Target, a DUF2384 domain-containing protein from Cronobacter (possibly just one domain of it): MKRAGQSSEPAHAVPLQARNRERLDALRQTVLDESRWLSAGEVSLAAGAALKNPSATANRWKQAGKVFALPVNGKDRYPAWAFDEGGQPLPSLKSILALFREKTPWTIALWFHSPNAWLGGEKPKDRLKADPQAVLDAAKAEAEGPMHG

Starting nanobody (VHH): DVQLVESGGGLVQPGGSLRLSCAASGRTVSDYAMGWFRQAPGKAREFVVAISPEDVIADAVSLEGRFTISRDNAKNTVYLQINSLRPEDTAVYYCASTTRRDGLYLDRVDYYDYWGQGTLVTVSS

Folding the sequences together gives this model.
């Protein structure tokens, strides 16, 4: 959508941009606070890969599209809710992430951590284990985007 | 009969560095997961960093990699290196040990069986 006529906006537009940056930072911090963000070694250890290179399993799963990683301080981090009790990726996650291959890791993380109308206001991360088909349907709706409108 | 004794705390300046030690008896530090936690006044005990027997490191993402754990098996001692100290790092730092071996629980207070008495780190000015 094209914003028309905003060349006449007063100087308060700078404070608005600063407030938007603060809001984005706060939203990202909420994402980091609301989930356990595991190192690659932690993922591998949880999967029972103690006899192998501890970091290799997480990287292999990321490359296969079975999980996603959020880069935090230069290191890949993996959300604990993406794994079952045996440390394996939830089976439904690959199909969901395939719908999101054009999205940045932060956009994916924010989607999973945001209340979702297709899920009755629940966050996708909280419904993923109990009702993976509902989360997949919500992801399909997200992938169709504003074009539906 | 498991004892963990922290040392190395003290008063430091912002931007400085400090190394804490945790001397263990009754447990071999290479055979158990070892962790560092901290507690600021009026706050809950919070996870800092841990190391598994397999040398897998778990850390608190919000601490921005400023905290590094290591161990010296010959001295049966675990270390916490704290860099770029900030006033919000002021806390009592605790060493802990657990029999758990999976990576999903290294940050949980309730998974640690034994705790040290703590050492105070104060970051001033």
């Amino acid at each position: 959508m094209k914003r028309a006529g905003q060349s006449s906006e007063p100087a308060h537009a700078v404070p608005l941009q600063a407030r938007n940056r603060e809001r984005l930072d706060a939203l990202r911090q909420t994402v980091l606070d609301e989930s356990r963000w595991l190192s690659a070694g932690e993922v591998s250890l949880a999967a029972g890969a103690a006899l192998k290179n501890p970091s290799a399993t997480a990287n292999r799963w990321k490359q296969a599209g079975k999980v996603f990683a959020l880069p935090v301080n230069g290191k890949d981090r993996y959300p604990a809710w993406a794994f079952d009790e045996g440390g394996q990726p939830l089976p439904s996650l690959k199909s969901i992430l395939a719908l999101f291959r054009e999205k940045t890791p932060w956009t994916i993380a924010l989607w999973f951590h945001s209340p979702n109308a297709w899920l009755g206001g629940e966050k996708p991360k909280d419904r993923l284990k109990a009702d993976p088909q509902a989360v997949l349907d919500a992801a399909k709706a997200e992938a169709e985007g504003p074009m539906h409108g | 009969d498991v004892q963990l004794v922290e040392s190395g705390g003290g008063l430091v300046q912002p931007g400085g560095s400090l190394r804490l030690s945790c001397a263990a008896s009754g447990r071999t530090v290479s055979d158990y997961a070892m962790g560092w936690f901290r507690q600021a006044p009026g706050k809950a005990r919070e996870f800092v960093v841990a190391i598994s027997p397999e040398d897998v490191i778990a850390d608190a993402v919000s601490l921005e990699g400023r905290f590094t754990i290591s161990r010296d098996n010959a001295k049966n001692t675990v270390y916490l290196q704290i860099n770029s100290l900030r006033p919000e790092d002021t806390a009592v730092y605790y060493c802990a040990s657990t029999t758990r071996r999976d990576g999903l629980y290294l940050d949980r207070v309730d998974y640690y069986d034994y705790w040290g008495q703590g050492t105070l780190v104060t970051v001033s000015s």

The starting site covers a helical patch of the target (Gly41, Glu42, Leu45, Ala46), the loop before it (Arg36 to Ser39) and the strand residues Val72 and Arg77. The binder meets it mainly with CDR2 and CDR3. Numbering is sequential along each chain and follows no antibody scheme.

All structures and outcomes here come from a prediction model, and real binding may differ. Each variant is compared with the reference, meaning the best design so far, and substitutions are always in the binder.

The first variant is p.Glu54Trp + p.Val56Tyr + p.Asp107Gln. In CDR2, Glu54 lies against target Leu45, and Val56 against Gly41, Glu42, Leu45 and Pro54. In CDR3, Asp107 forms a salt bridge with target Arg36. The variant scores far below the reference, and the model cannot place it reliably. Two large aromatics may crowd the helix, though the lost charge could also contribute.

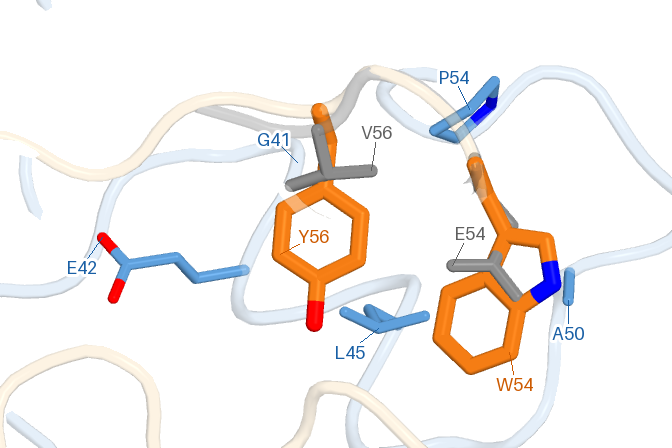
The substitutions p.Val56Tyr and p.Glu54Trp are overlaid on the reference pose near target Gly41, Glu42 and Leu45, with old side chains gray, new ones orange and target residues blue. Dashes in these pictures mark polar contacts in a single prediction; the discussion ignores those that don't recur across predictions.

Next is p.Ala33Thr + p.Tyr105Phe. Ala33 in CDR1 has no steady target contact, and Tyr105 in CDR3 only grazes target Arg36. This pair scores far above the starting design and becomes the reference. Neither new residue consistently touches the target, although binder Ser62 now meets target Asp33. The contacts do not explain so large a gain, and an indirect effect on loop shape is only a guess.

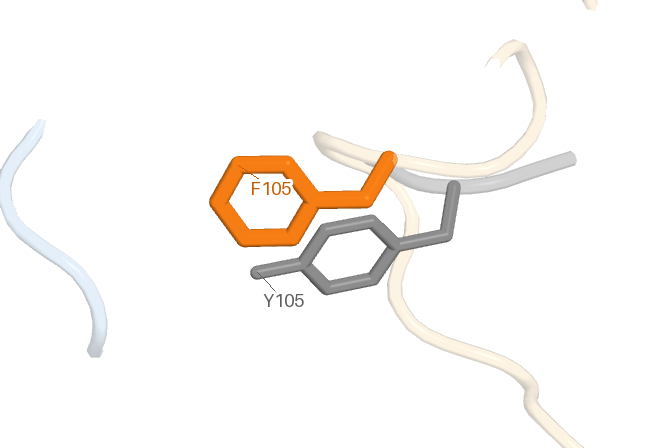
The substitution p.Tyr105Phe is shown, with no target residue close enough to draw.

In p.Asp59Asn + p.Gly103Phe + p.Asp107Asn, two binder acids become amides. Asp59 in CDR2 pairs with target Arg77 and makes a backbone hydrogen bond to Arg36, while Asp107 pairs with Arg36. Gly103 in CDR3 skims target Leu38, Glu42, Leu45 and Ala46. The result is far below the reference, with no dependable pose. Amides cannot form salt bridges, and a ring may not fit where glycine sits.

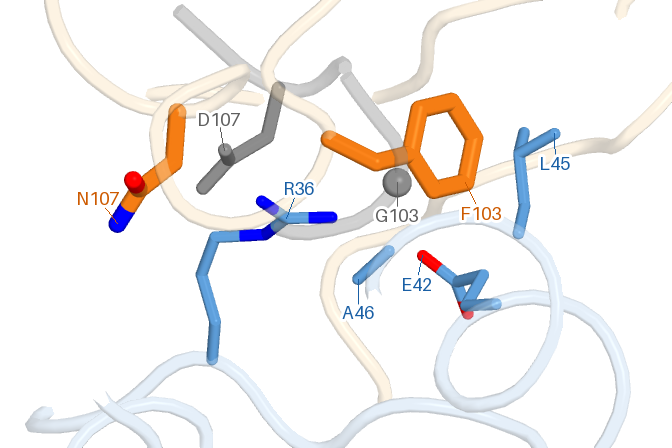
The substitutions p.Gly103Phe and p.Asp107Asn appear with target Arg36, Glu42, Leu45 and Ala46.

The combination p.Thr99Asp + p.Asp102Phe + p.Leu106Pro + p.Val109Glu stays within CDR3. Of the old residues, only Leu106 reaches the target, brushing Leu45. It scores below the reference. Phe102 gains a contact with target Leu45, Pro106 grazes Arg36 and Glu42, and the two new acids find no partner. The acids may disturb the loop, but the contacts do not show a cause.

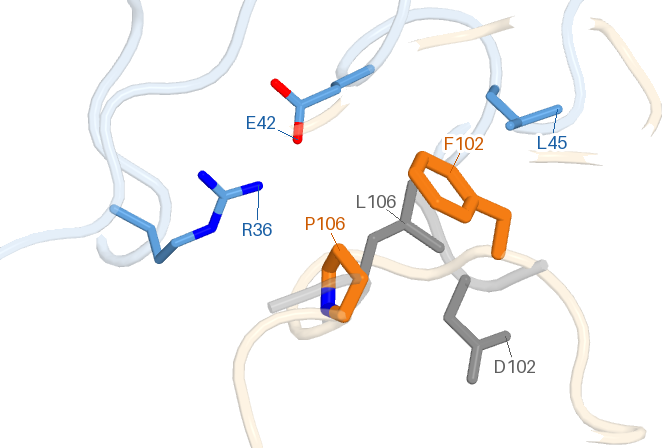
Target Arg36, Glu42 and Leu45 are drawn around p.Asp102Phe and p.Leu106Pro.

Then comes p.Ser52Arg + p.Gly103Val + p.Leu104Met + p.Asp107Gln. Ser52 in CDR2 and Gly103 both lightly touch target Leu45, Leu104 rests on Ala46 and Phe83, and Asp107 holds Arg36. Scoring far below the reference, this variant has no trustworthy pose. Long arginine and branched valine may both be too large for positions so near the helix.

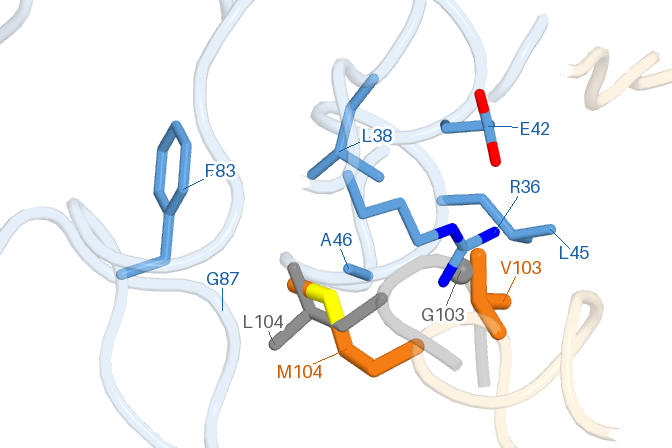
The substitutions p.Leu104Met and p.Gly103Val are seen with target Leu38, Leu45, Ala46 and Phe83.

With p.Glu54Pro + p.Ala58Gly + p.Asp59Asn + p.Asp107Val, the changes reach both salt bridges, along with Glu54 (on target Leu45 and Leu51) and Ala58 (on Glu42). The score falls far below the reference. The binder moves to another surface, where Val107 meets target Pro115 and Ala117. Losing the charge pairs while altering CDR2 backbone flexibility plausibly leaves too little to hold the original site.

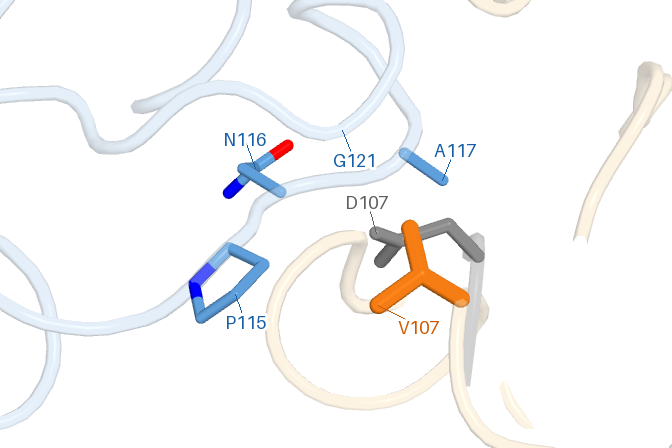
The substitution p.Asp107Val is shown near target Pro115 and Ala117, with the old binder overlaid on the variant's pose.

Consider p.Ser52Phe + p.Val56His + p.Asp59Met + p.Gly103Ser. Ser52 and Gly103 skim the target helix, Val56 sits on it, and Asp59 links to Arg36 and Arg77. This one scores below the reference. Phe52 lies against target Leu45, Ser103 hydrogen bonds to Arg36 and Glu42, and Leu104 gains Ala80. However, His56 trades the helix for target Pro54, Met59 has no steady partner, and Ser62 leaves Asp33. The new contacts apparently do not repay those losses.

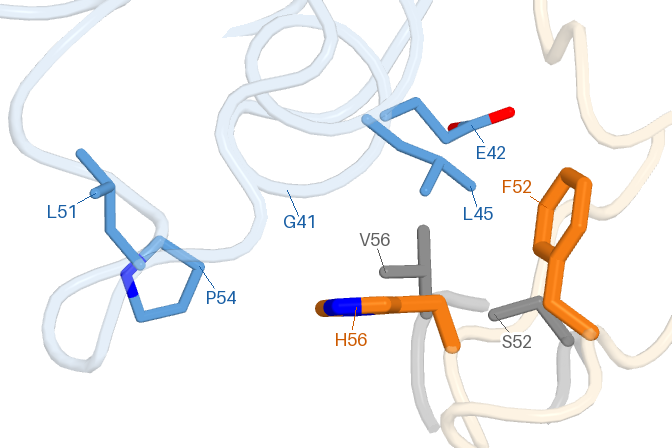
The substitutions p.Val56His and p.Ser52Phe appear with target Gly41, Glu42, Leu45 and Pro54.

Another CDR3 set is p.Asp102Met + p.Phe105Tyr + p.Leu106Pro, which includes a return to the original tyrosine. Asp102 and Phe105 have no steady contacts, and Leu106 brushes target Leu45. The variant scores above the reference and replaces it, carrying Thr33 along. Met102 now lies on target Leu45, Tyr105 on Arg36 and Ala80, and Pro106 on Arg36. Binder Arg101 adds a hydrogen bond to the Leu45 backbone.

Methionine should suit a leucine neighbor better than aspartate does, and proline may stiffen the loop against the arginine. Pro106 also appeared in a lower-scoring variant, so the credit belongs to the set.

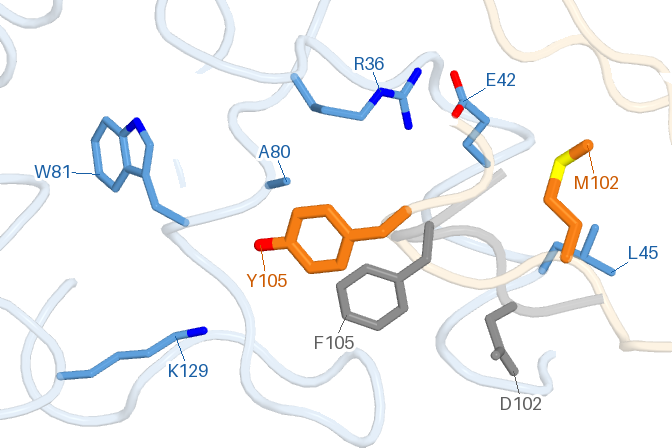
The substitutions p.Asp102Met and p.Phe105Tyr are drawn with target Arg36, Leu45, Ala80 and Trp81.

The variant p.Asp59Lys + p.Leu104Lys + p.Asp107Asn alters both arginine partners and the leucine on target Ala46 and Phe83. Asp59 also lies near the like-charged target Glu42 in this reference. It lands far below the reference. The pose shifts, putting Lys104 on target Glu142 and Asn107 on Ala117. Lysine would probably be repelled by Arg77 at position 59 and poorly accommodated by the nonpolar patch at 104.

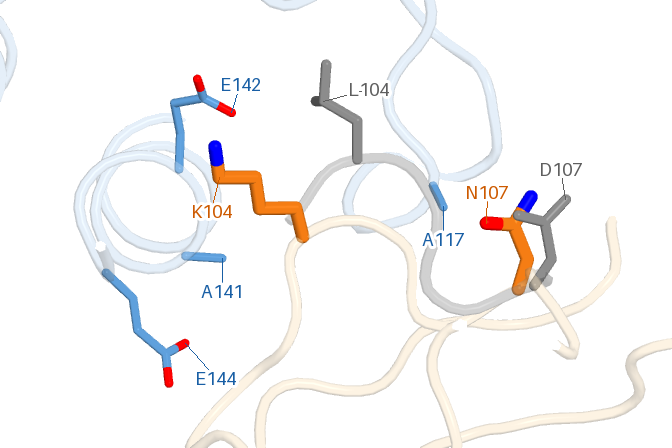
The substitutions p.Leu104Lys and p.Asp107Asn are shown near target Ala117 and Glu142, with the old binder overlaid on the variant's pose.

In p.Glu54Pro + p.Ala58Val + p.Met102Asn + p.Tyr105Ile, Glu54 and Met102 start on target Leu45, Ala58 on Glu42, and Tyr105 on Arg36 and Ala80. The variant scores far below the reference and yields no reliable complex. Both acids that pair with the arginines are still present, which suggests that they cannot hold the site once the surrounding fit is disturbed.

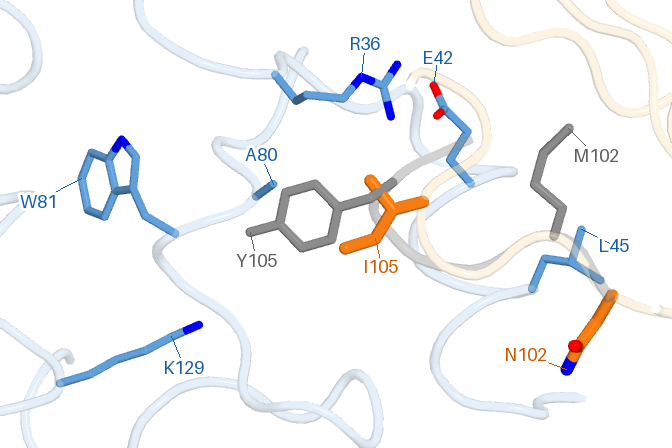
Overlaid on the reference pose, p.Met102Asn and p.Tyr105Ile appear with target Arg36, Leu45 and Ala80.

Next, p.Glu54Asp + p.Val56Ile + p.Gly103Ala + p.Asp107Leu makes three conservative changes along the target helix and replaces the acid paired with Arg36. Glu54 and Val56 both touch target Leu45 and Leu51, and Gly103 grazes Ala46. The score is far below the reference, and the placement is uncertain. The helix may tolerate little change in side-chain size, or Leu107 may be a poor neighbor for arginine.

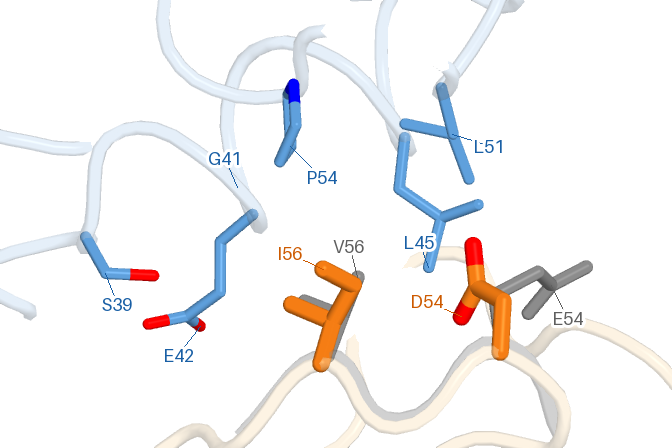
The substitutions p.Val56Ile and p.Glu54Asp are overlaid on the reference pose beside target Gly41, Glu42, Leu45 and Leu51.

The set p.Ile57Thr + p.Asp59Ser + p.Tyr105Phe + p.Asp107Ala changes three partners of target Arg36, plus Ile57, which makes a backbone hydrogen bond to Ser39. It too scores far below the reference, without a credible pose. Phe105 was acceptable in an earlier reference, so the loss of both acids is a likelier cause.

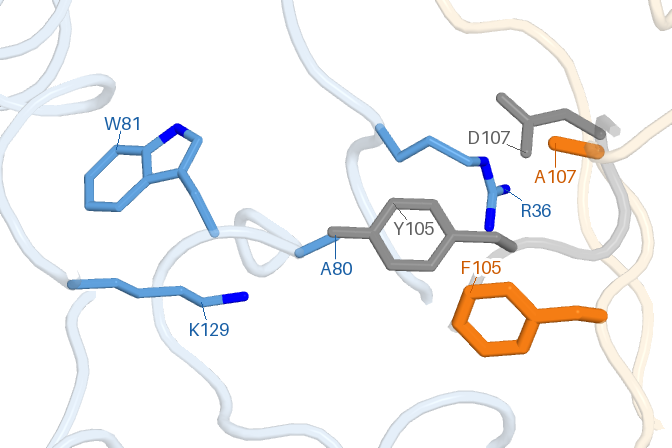
On the reference pose, p.Tyr105Phe and p.Asp107Ala are drawn with target Arg36, Ala80 and Trp81.

With p.Asp59Tyr + p.Asp107Val, only the salt-bridge partners of target Arg77 and Arg36 change. This pair scores far below the reference, and the model settles on no clear arrangement. The two positions evidently matter to the prediction, though their separate shares are unknown, as are the roles of lost charge and added bulk.

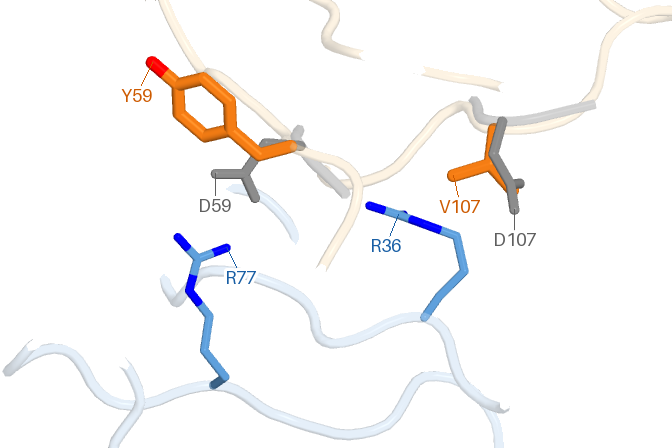
The substitutions p.Asp59Tyr and p.Asp107Val are overlaid on the reference pose by target Arg36 and Arg77.

Then there is p.Met102Trp + p.Tyr105Gln + p.Asp107Glu. Met102 touches target Leu45, Tyr105 covers Arg36 and Ala80, and Asp107 pairs with Arg36. The outcome is a score far below the reference. Glu107 keeps the salt bridge and Trp102 reaches Glu42 and Leu45, but Gln105 has no steady contact and Arg101 loses its hydrogen bond. Losing the ring at 105 is a plausible cause, although tryptophan could also displace the loop.

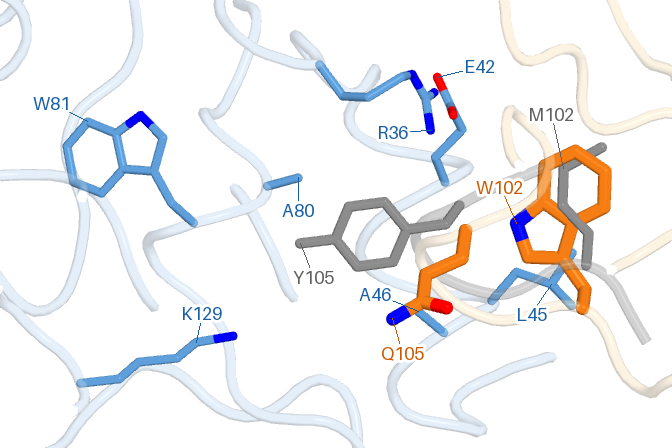
Target Arg36, Glu42, Leu45 and Ala80 accompany p.Met102Trp and p.Tyr105Gln.

In p.Asp55Gly + p.Arg101Lys, Asp55 of CDR2 has no steady target contact, while Arg101 hydrogen bonds to the backbone of target Leu45. The pair scores about level with the reference and is not adopted. Neither new residue holds a contact, so that hydrogen bond seems to be dispensable.

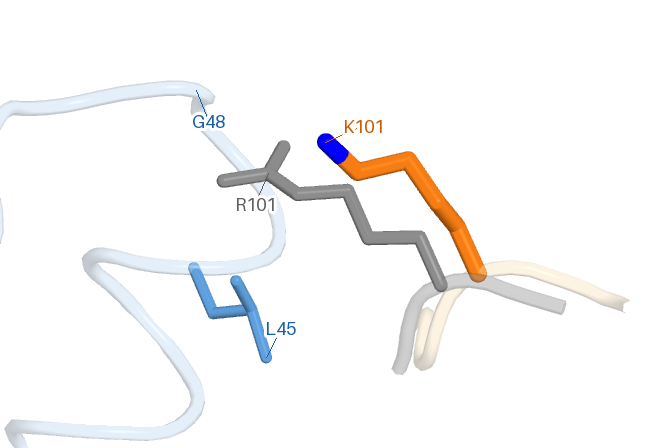
The substitution p.Arg101Lys is shown near target Leu45 and Gly48.

The variant p.Glu54Tyr + p.Val56Ile + p.Leu104Lys alters two residues on target Leu45 and Leu51, and one on Ala46 and Phe83. It scores far below the reference and cannot be placed with confidence. As before, a charged lysine probably suits the nonpolar patch badly, and extra bulk in CDR2 may add to the problem.

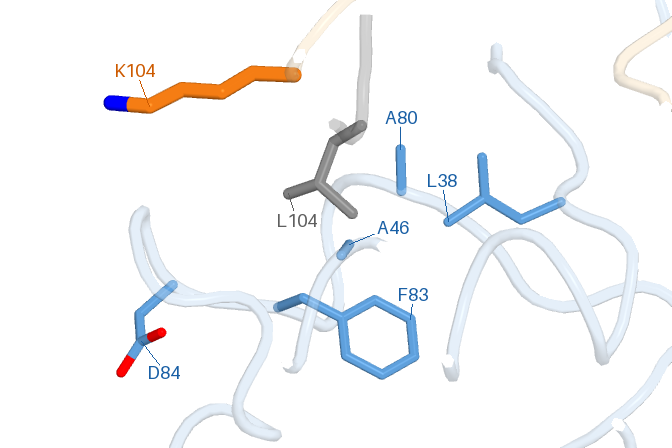
Overlaid on the reference pose, p.Leu104Lys appears with target Leu38, Ala46, Ala80 and Phe83.

Now take p.Tyr32Leu + p.Asp55Gly + p.Arg101Lys + p.Asp107Asn. Tyr32 in CDR1 and Asp55 lack steady contacts, Arg101 bonds to the target Leu45 backbone, and Asp107 pairs with Arg36. This scores above the reference, and all four substitutions are carried forward. Asn107 still lies against Arg36 without the salt bridge, the other three make no steady contact, and Leu104 loses Phe83.

The contacts do not account for the gain. Since Gly55 and Lys101 were neutral together, it probably involves Leu32, Asn107 or both. The salt bridge at 107 is therefore optional here, and the earlier Asn107 variants may have suffered from their other changes, which included replacing Asp59.

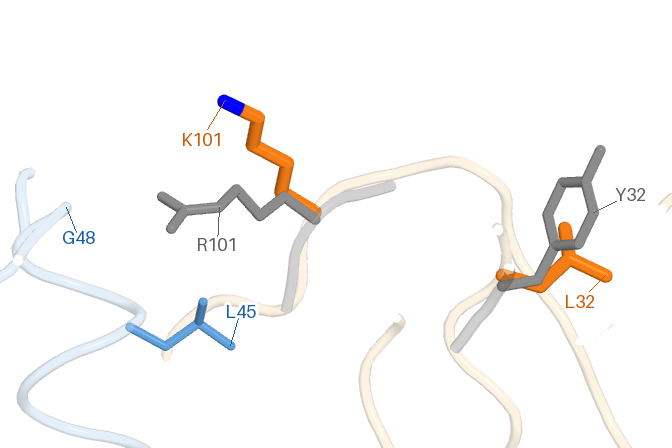
The substitutions p.Arg101Lys and p.Tyr32Leu are shown, with target Leu45 and Gly48 drawn.

In p.Asp59Glu + p.Tyr105Leu + p.Pro106Ile, all three old residues touch target Arg36, with Asp59 also pairing with Arg77 and Tyr105 reaching Ala80. The variant scores far below the reference. Glu59 keeps the salt bridge but loses the backbone hydrogen bond, Leu105 has no steady contact, and Ile106 only grazes Arg36. Leu104 gains target Leu38, while Glu54 leaves Leu45 and Val56 leaves Leu51. Keeping the charge seems insufficient when the fit around Arg36 loosens.

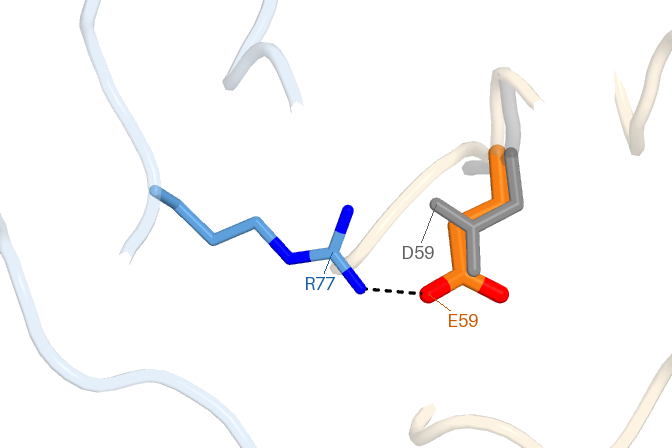
The substitution p.Asp59Glu is drawn with target Arg77.

The best design overall is p.Tyr32Leu + p.Ala33Thr + p.Asp55Gly + p.Arg101Lys + p.Asp102Met + p.Leu106Pro + p.Asp107Asn. It scores far above the start, and its interface is predicted with confidence.

Its sequence is: DVQLVESGGGLVQPGGSLRLSCAASGRTVSDLTMGWFRQAPGKAREFVVAISPEGVIADAVSLEGRFTISRDNAKNTVYLQINSLRPEDTAVYYCASTTRKMGLYPNRVDYYDYWGQGTLVTVSS

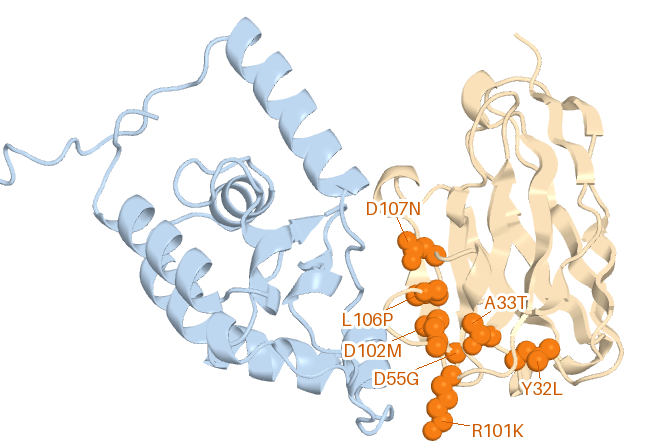
The whole final complex has the target in pale blue, the binder in pale orange and the side chains that differ from the start as orange spheres.

For this target, the predictions favor a binder that covers Leu45 and surrounds Arg36. On the helix side, that means keeping binder Glu54, compact Val56 and Ala58, and Gly103, with nonpolar Met102 on Leu45 and Leu104 on Ala46. Binder Ile57 and Leu104 add backbone hydrogen bonds to target Ser39 and Arg36, and framework Val61 rests on target Leu32, Trp37 and Arg77.

At the arginines, the predictions favor aspartate at binder position 59, which reaches both Arg77 and Arg36. Every variant replacing it scores lower, although always alongside other changes. An aromatic ring at 105, proline at 106 and a short polar side chain at 107 complete the setting for Arg36, and 107 need not be charged.

The changes to avoid, judging from combined substitutions, are extra bulk at 54, 56 or 103, lysine at 104, a nonaromatic residue at 105, and removing the acids at 59 and 107 together. CDR1 positions 32 and 33 each change in an improved variant without touching the target, so residues outside the predicted interface also deserve testing.